How can a small helical protein satisfy a surface where aromatic rings, charges and exposed backbone lie side by side? This site on a DUF2255 family protein from the Terrabacteria group spans strands, loops and helices, and a binder must cover its nonpolar patches without stranding polar groups away from water.

Target: MGRTRRRCRIPRPGVEVDSEGAVRVTTWTDDELARIGRANELQIASRRPDGSLRPFVTIWVVRSGDDVYVRSAHGYANPWFQRALKSRDGRIRAGGVERDVAFEDPVPDIHGDVDAAYHVKYDRYGPRMVGTVVSPEAHRSTLRLMPR

Starting minibinder, 64 residues: SLEEALVRFMRRALRSSEDPVHAFMALERAMERFGASDEMARRILDRFFEFADRIEEERRRRQR

The predicted pose of the binder on its target:
């Protein structure tokens, strides 16, 4: 009998209820995922404590399933990446989508799928450039973008 | 020459970019717009990585 102990499927939060009972969607729509997935570049900005945005930085972006990921091509110490880690909050522009986002650490098991997504999207630019975003250093320099 | 102009553009873009992707994508768009041959593109991209390494080393020296 095929009774194996499967991990419970944790429902993805895609809906939030504010203090007034209003429902808000906090996941990427299918249209947003398609547009971001086709976009060659993403502009990313971290938010300061006073609520203002820092200047946008142009980087690469991939869609993997229903999630959106970015990586620093210049490693963990890259200033824009460090600012994003510190603030956890910012804004992106890609493919005509502009949205406030949270910067979250990825689930550890996603790097194989995310590497594959970078290869599919960017291998035409050659292995040296793609290598900057599929290296062990790039794995440590990865954020999942969550819409707000 | 076209190649020399693209290399000069690339160096400026790398010095002004917080992530090498921005400079790389700007260079790719320029090479496509101006019709760089595949062979020219390969030579320019070899220079891109050489210059990126040099800029990183210069930045590390200034941080000391």
């Amino acid at each position: 009998m095929g009774r194996t102990r499967r991990r419970c499927r944790i429902p993805r939060p895609g809906v939030e209820v504010d203090s007034e009972g209003a429902v808000r969607v906090t996941t990427w729509t299918d249209d947003e995922l398609a547009r971001i997935g086709r976009a060659n570049e993403l502009q990313i900005a971290s938010r300061r404590p006073d609520g203002s945005l820092r200047p946008f930085v142009t980087i690469w972006v991939v869609r993997s399933g229903d999630d959106v990921y970015v990586r620093s091509a210049h490693g963990y110490a890259n200033p824009w990446f460090q600012r994003a880690l510190k603030s956890r909050d910012g804004r992106i522009r890609a493919g005509g989508v502009e949205r406030d986002v949270a910067f979250e650490d990825p689930v550890p098991d996603i790097h194989g799928d995310v590497d594959a997504a970078y290869h599919v999207k960017y291998d035409r630019y050659g292995p040296r450039m793609v290598g900057t975003v599929v290296s062990p250093e790039a794995h440590r320099s990865t954020l999942r973008l969550m819409p707000r | 020459s076209l190649e020399e102009a693209l290399v000069r553009f690339m160096r400026r873009a790398l010095r002004s970019s917080e992530d090498p992707v921005h400079a790389f994508m700007a260079l790719e768009r320029a090479m496509e717009r101006f019709g760089a041959s595949d062979e020219m593109a390969r030579r320019i991209l070899d220079r891109f990585f050489e210059f990126a390494d040099r800029i990183e080393e210069e930045r590390r020296r200034r941080q000391r």

Every structure and outcome here is a computed view of the interface, not a laboratory measurement.

At the start, the binder's loop residues Glu18 and Asp19 lie against the target around Asn78. Binder helix 2 runs from the target's Ala73 and His74 across its Trp60 and Tyr125, while helix 3 meets its Arg128, Met129 and His74. Each variant is compared with the parent, the best design so far.

The p.Arg59His mutation greatly boosts predicted affinity. In binder helix 3, arginine has no steady partner, whereas histidine rests against target His74, Ala77, Asn78 and Pro79. A compact ring probably suits this patch better than a long, flexible cation. Binder Ala52 and Ile55 also reach target His74, although Glu56 nears the like-charged target Glu137, and binder Phe24 and Glu28 leave target Trp60 and Tyr125, respectively. This variant becomes the parent.

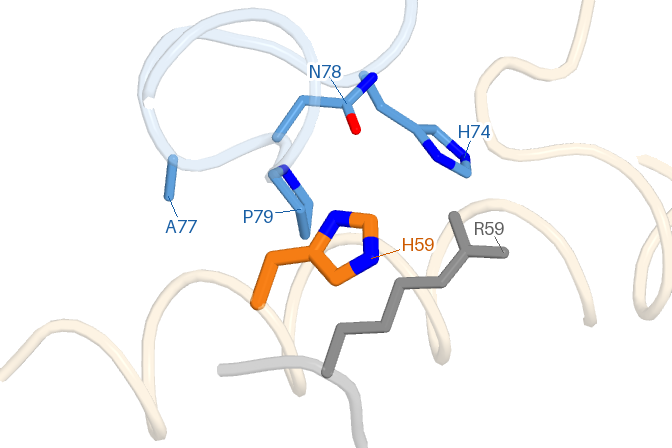
The p.Arg59His site with target His74, Ala77, Asn78 and Pro79, old binder overlaid on the new pose (old side chain gray, new orange, target blue). Only one of the repeated predictions is pictured each time, with dashes for its possible hydrogen bonds; the discussion ignores those that don't recur across predictions.

The helix 2 mutant p.Pro20Ile is predicted to be strongly affinity-reducing. Isoleucine keeps proline's contacts with target Ala73 and His74 and adds Met129, but binder His59 loses target His74. Proline's rigid ring may set the start of the helix, so it stays.

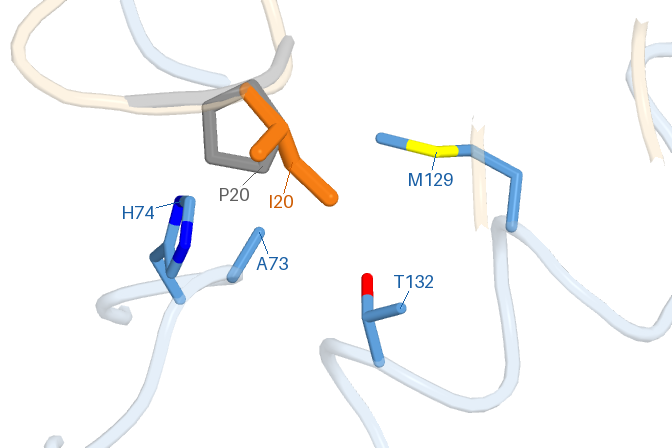
The p.Pro20Ile site with target Ala73, His74, Met129 and Thr132.

With p.Glu56Asp, the binder is expected to underperform the parent. The shorter acid in helix 3 hydrogen-bonds to target His74 instead of lying against it, while binder Ala52, Ile55 and His59 all lose that residue. The new bond apparently cannot repay those losses.

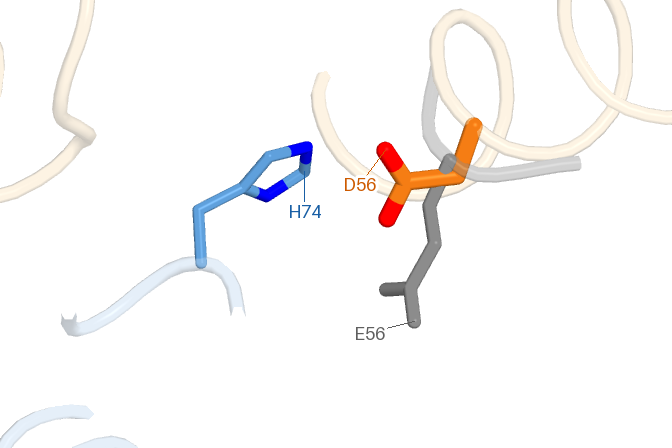
The p.Glu56Asp site with target His74, old binder overlaid on the new pose.

The modelled effect of p.Ile55Val on affinity is detrimental. One carbon smaller, this helix 3 side chain no longer reaches target His74, and binder His59 loses target His74 and Ala77. Neighboring contacts here seem to support one another.

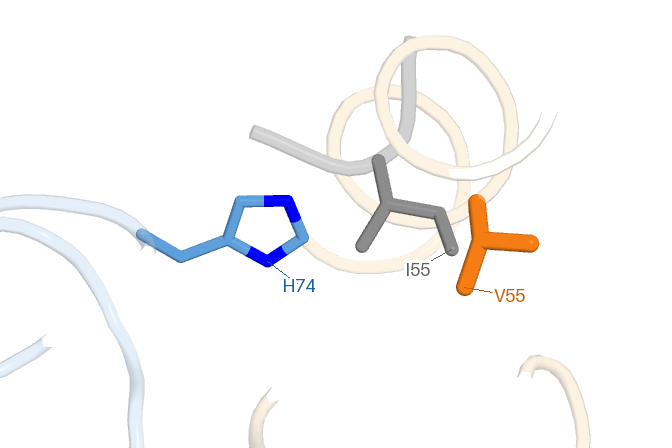
The p.Ile55Val site with target His74.

For p.Met25Trp, the predicted effect on binding is highly unfavorable. Methionine in helix 2 fits against target Glu41, Trp60 and Tyr125; with tryptophan, no reliable bound arrangement emerges. A flexible chain can presumably adapt to a space that excludes a rigid double ring.

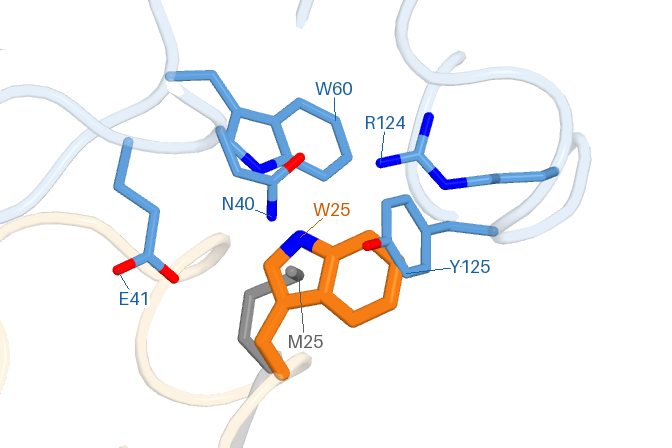
The p.Met25Trp variant on the parent's pose, with target Glu41, Trp60 and Tyr125.

The p.Phe49Met mutation severely compromises computed affinity. Phenylalanine in helix 3 lies against target Arg128 and Met129, and the methionine variant cannot be placed with confidence. Flat rings pair well with both guanidinium and sulfur, suggesting that hydrophobicity alone is insufficient here.

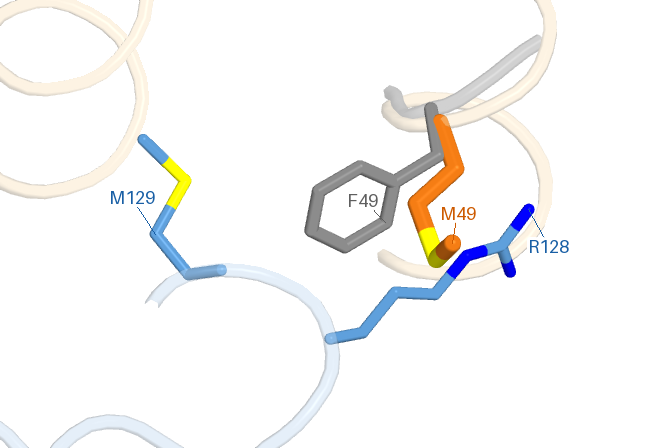
The p.Phe49Met variant on the parent's pose, with target Arg128 and Met129.

Prediction classes the loop mutant p.Asp19Trp as strongly affinity-reducing. Aspartate touches target Ile59 and hydrogen-bonds to Asn78, Trp80 and the backbone of Ala73. Bulky tryptophan cannot accept such bonds, which may explain why its complex is uncertain.

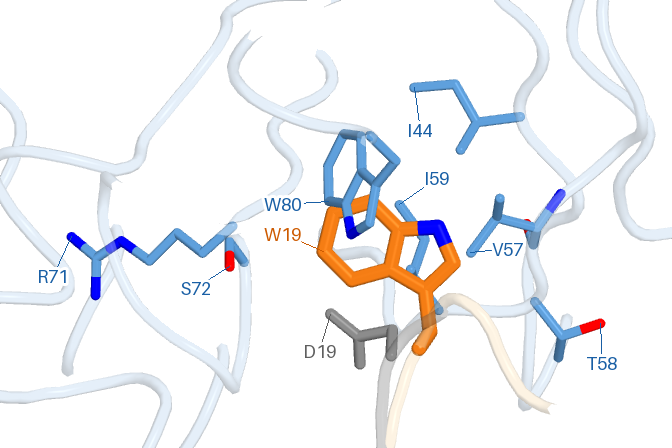
The p.Asp19Trp variant on the parent's pose, with target residues including Ile59, Ser72 and Trp80.

Carrying p.His59Gln, the binder underperforms the parent in prediction. Glutamine keeps none of histidine's contacts with target His74, Ala77, Asn78 and Pro79, and the return of helix 2 contacts with target Trp60 and Tyr125 does not compensate. Like arginine, glutamine is polar and flexible, so the ring is probably what counts.

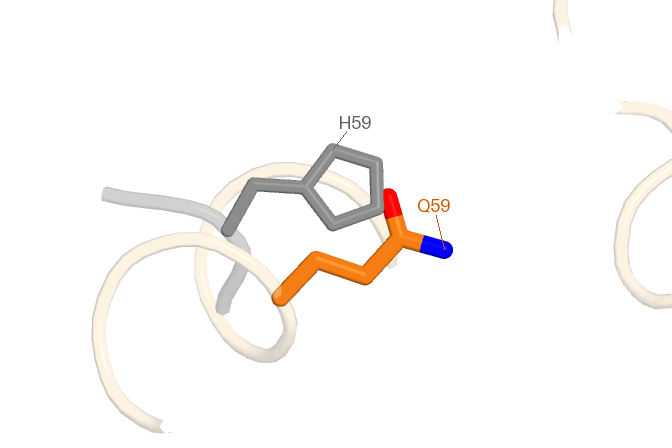
The p.His59Gln site, old binder overlaid on the new pose, with no target residue near enough to draw.

The expected effect of p.Phe24Leu on affinity is sharply detrimental. In helix 2, leucine retains target Tyr125 and Met129 and even adds Trp60, so the local contacts do not explain the result. Farther away, binder Ile55 and His59 lose target His74, hinting that phenylalanine helps seat the whole binder.

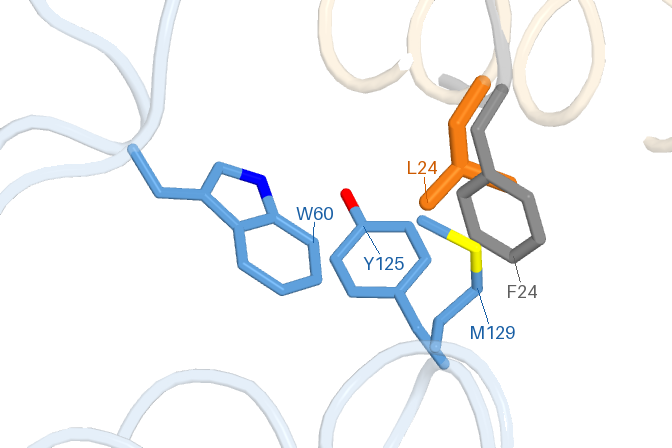
The p.Phe24Leu site with target Trp60, Tyr125 and Met129.

For p.Ala52Ser, the computed effect on binding is favorable. This helix 3 position already hydrogen-bonds to target His74 through its backbone, and serine adds a side-chain bond to the same residue. The hydroxyl probably helps because it displaces no neighboring packing. Binder Glu56 also moves clear of target Glu137. This variant, which retains His59, becomes the parent.

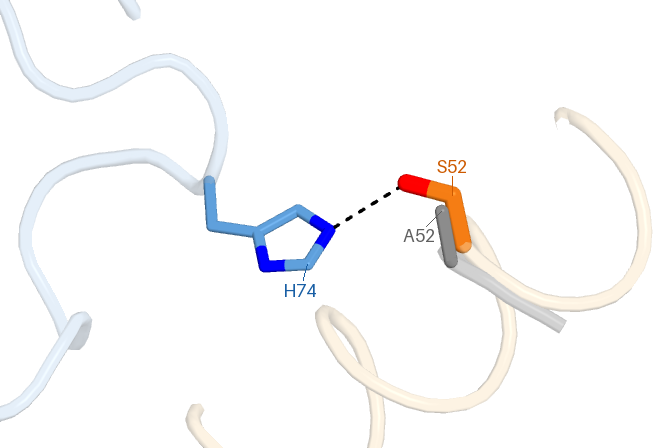
The p.Ala52Ser site with target His74.

The p.Asp19Ala mutation severely compromises predicted affinity. Alanine removes the carboxylate that bonds to target Ala73, Asn78 and Trp80, and the binder has no dependable placement. Since a small replacement fails as a large one does, lost hydrogen bonding is a likelier cause than crowding alone.

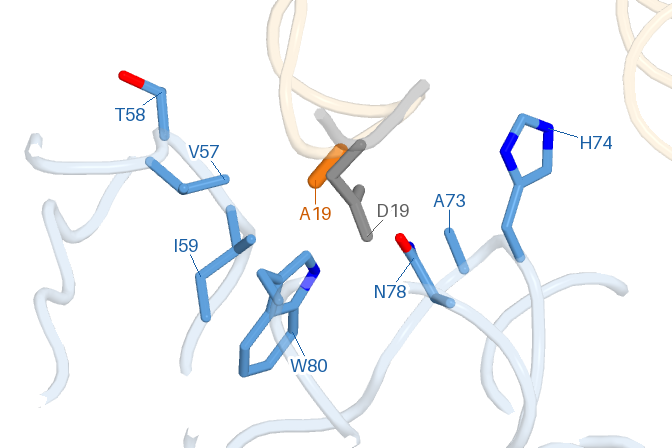
The p.Asp19Ala variant on the parent's pose, with target residues including Ala73, Asn78 and Trp80.

The helix 2 mutant p.His22Asn is modelled as affinity-neutral. Both side chains sit against target Thr58, so a modest polar group seems sufficient. The parent keeps histidine.

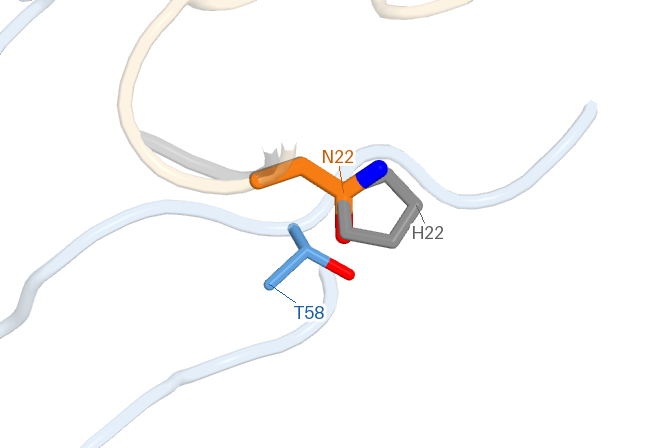
The p.His22Asn site with target Thr58.

With p.Ser16Ala, the binder is expected to perform like the parent. Neither residue at this helix 1 position steadily touches the target, and the hydroxyl appears dispensable. The mutation is not carried forward.

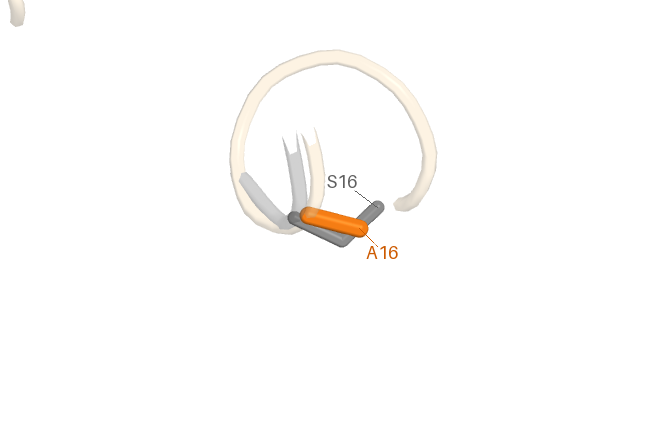
The p.Ser16Ala site, with no target residue near enough to draw.

From p.Asp46Ser, essentially no effect on affinity is expected. Helix 3 loses a salt bridge to target Arg128, but binder Asp53 forms one instead, plausibly covering the loss. The parent is unchanged.

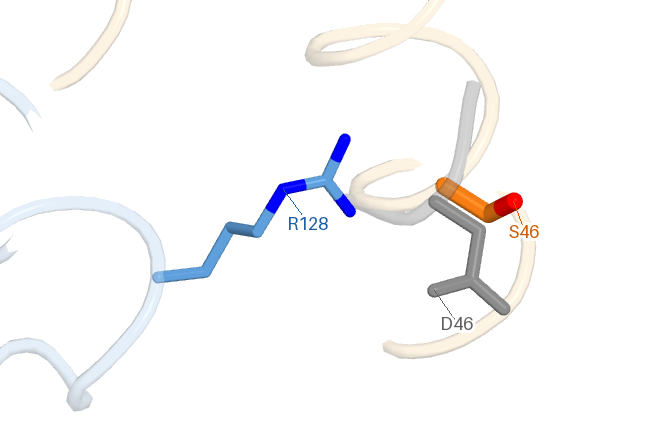
The p.Asp46Ser site with target Arg128.

For p.Phe24Arg, the modelled effect on binding is highly unfavorable. A cation replaces the ring that lies on target Tyr125 and Met129, and no convincing complex results. Burying charge near target Arg128 may be costly, although the leucine result suggests that losing the ring matters too.

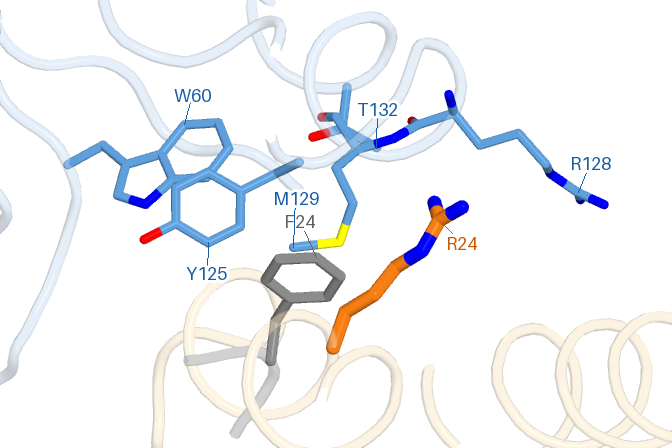
The p.Phe24Arg site with target Trp60, Tyr125, Arg128, Met129 and Thr132.

The p.Phe49His mutation spares predicted affinity. Histidine preserves phenylalanine's contacts with target Arg128 and Met129. Set beside the methionine variant, this suggests that a flat ring matters more than hydrophobicity. With no clear gain, the parent keeps phenylalanine.

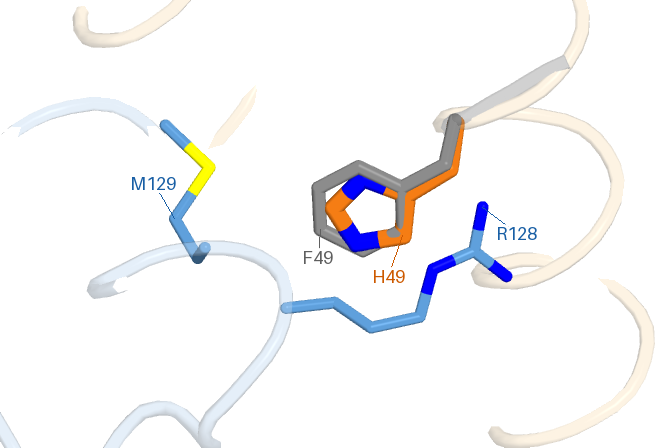
The p.Phe49His site with target Arg128 and Met129.

Prediction classes p.His22Phe as strongly affinity-reducing. Histidine sits against target Thr58, whereas phenylalanine leaves the binder's position in doubt. Given that asparagine is tolerated, phenylalanine is probably too large or too nonpolar for this spot on the target's strand.

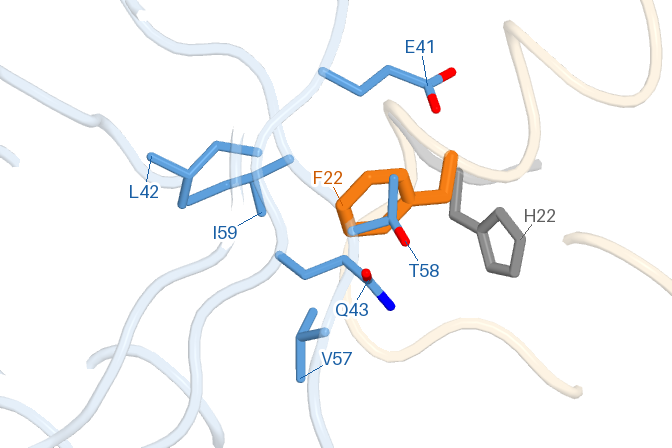
The p.His22Phe variant on the parent's pose, with target residues including Val57, Thr58 and Ile59.

Carrying p.Phe48Met, the binder is predicted to underperform the parent by a wide margin. This helix 3 phenylalanine only grazes target Met129, yet the variant yields no trustworthy complex. Interface contacts do not explain this; the ring may support the binder's own fold.

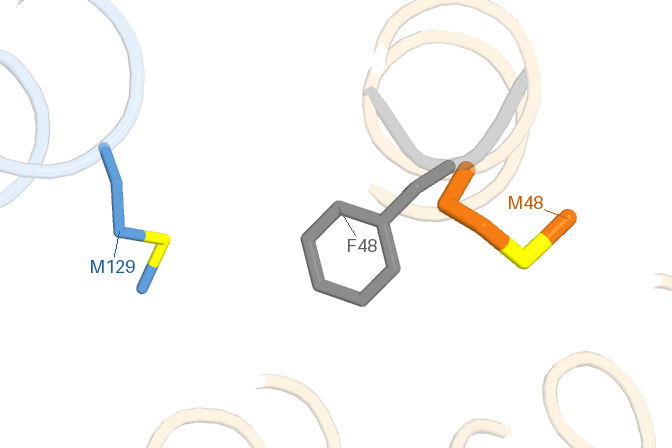
The p.Phe48Met variant on the parent's pose, with target Met129.

The computed effect of p.Asp19Phe on affinity is sharply detrimental. Phenylalanine cannot replace the hydrogen bonds to target Ala73, Asn78 and Trp80, and the complex is again uncertain. Together with tryptophan and alanine, it points to a need for a compact hydrogen-bond acceptor.

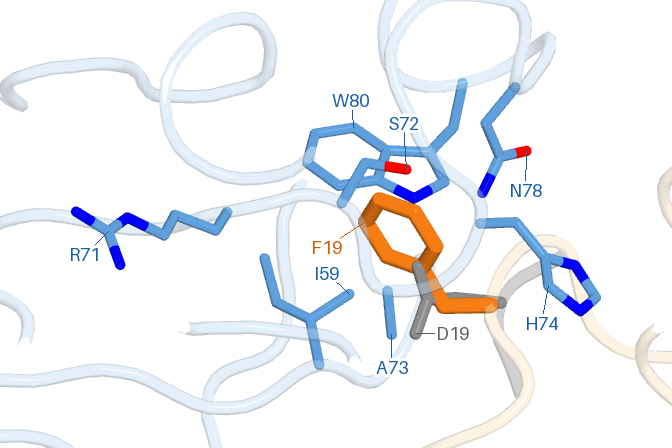
The p.Asp19Phe variant on the parent's pose, with target residues including Ala73, Asn78 and Trp80.

The best design overall is p.Ala52Ser+p.Arg59His, which has a confidently modelled interface and is predicted to bind far better than the start.

Final sequence: SLEEALVRFMRRALRSSEDPVHAFMALERAMERFGASDEMARRILDRFFEFSDRIEEEHRRRQR

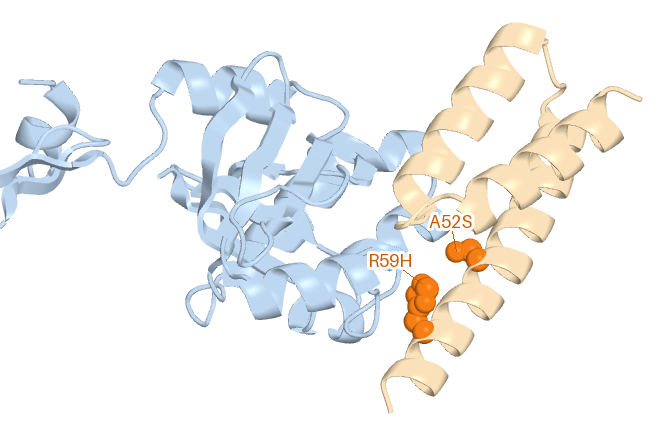
The final complex, with the target pale blue, the binder pale orange and the changed side chains as orange spheres.

The predictions favor a binder that surrounds target His74 and its neighbors. On binder helix 3, that means a histidine ring at 59, a small hydroxyl at 52, and the full reach of Ile55 and Glu56. The binder also appears to depend on the Asp19 carboxylate for hydrogen bonds, rigid Pro20 at the start of helix 2, aromatic Phe24 and flexible Met25 against target Tyr125, and a flat ring at 49 against target Arg128 and Met129. Binder Phe48 is best kept despite its slight contact. There is some freedom at binder positions 16 and 46, and 22 accepts histidine or asparagine.

The predictions disfavor shortening binder residues 55 and 56, placing large hydrophobic rings at 19, 22 or 25, and exchanging the rings at 24, 48, 49 or 59 for open chains. They reward an added contact chiefly when the packing around target His74 survives it.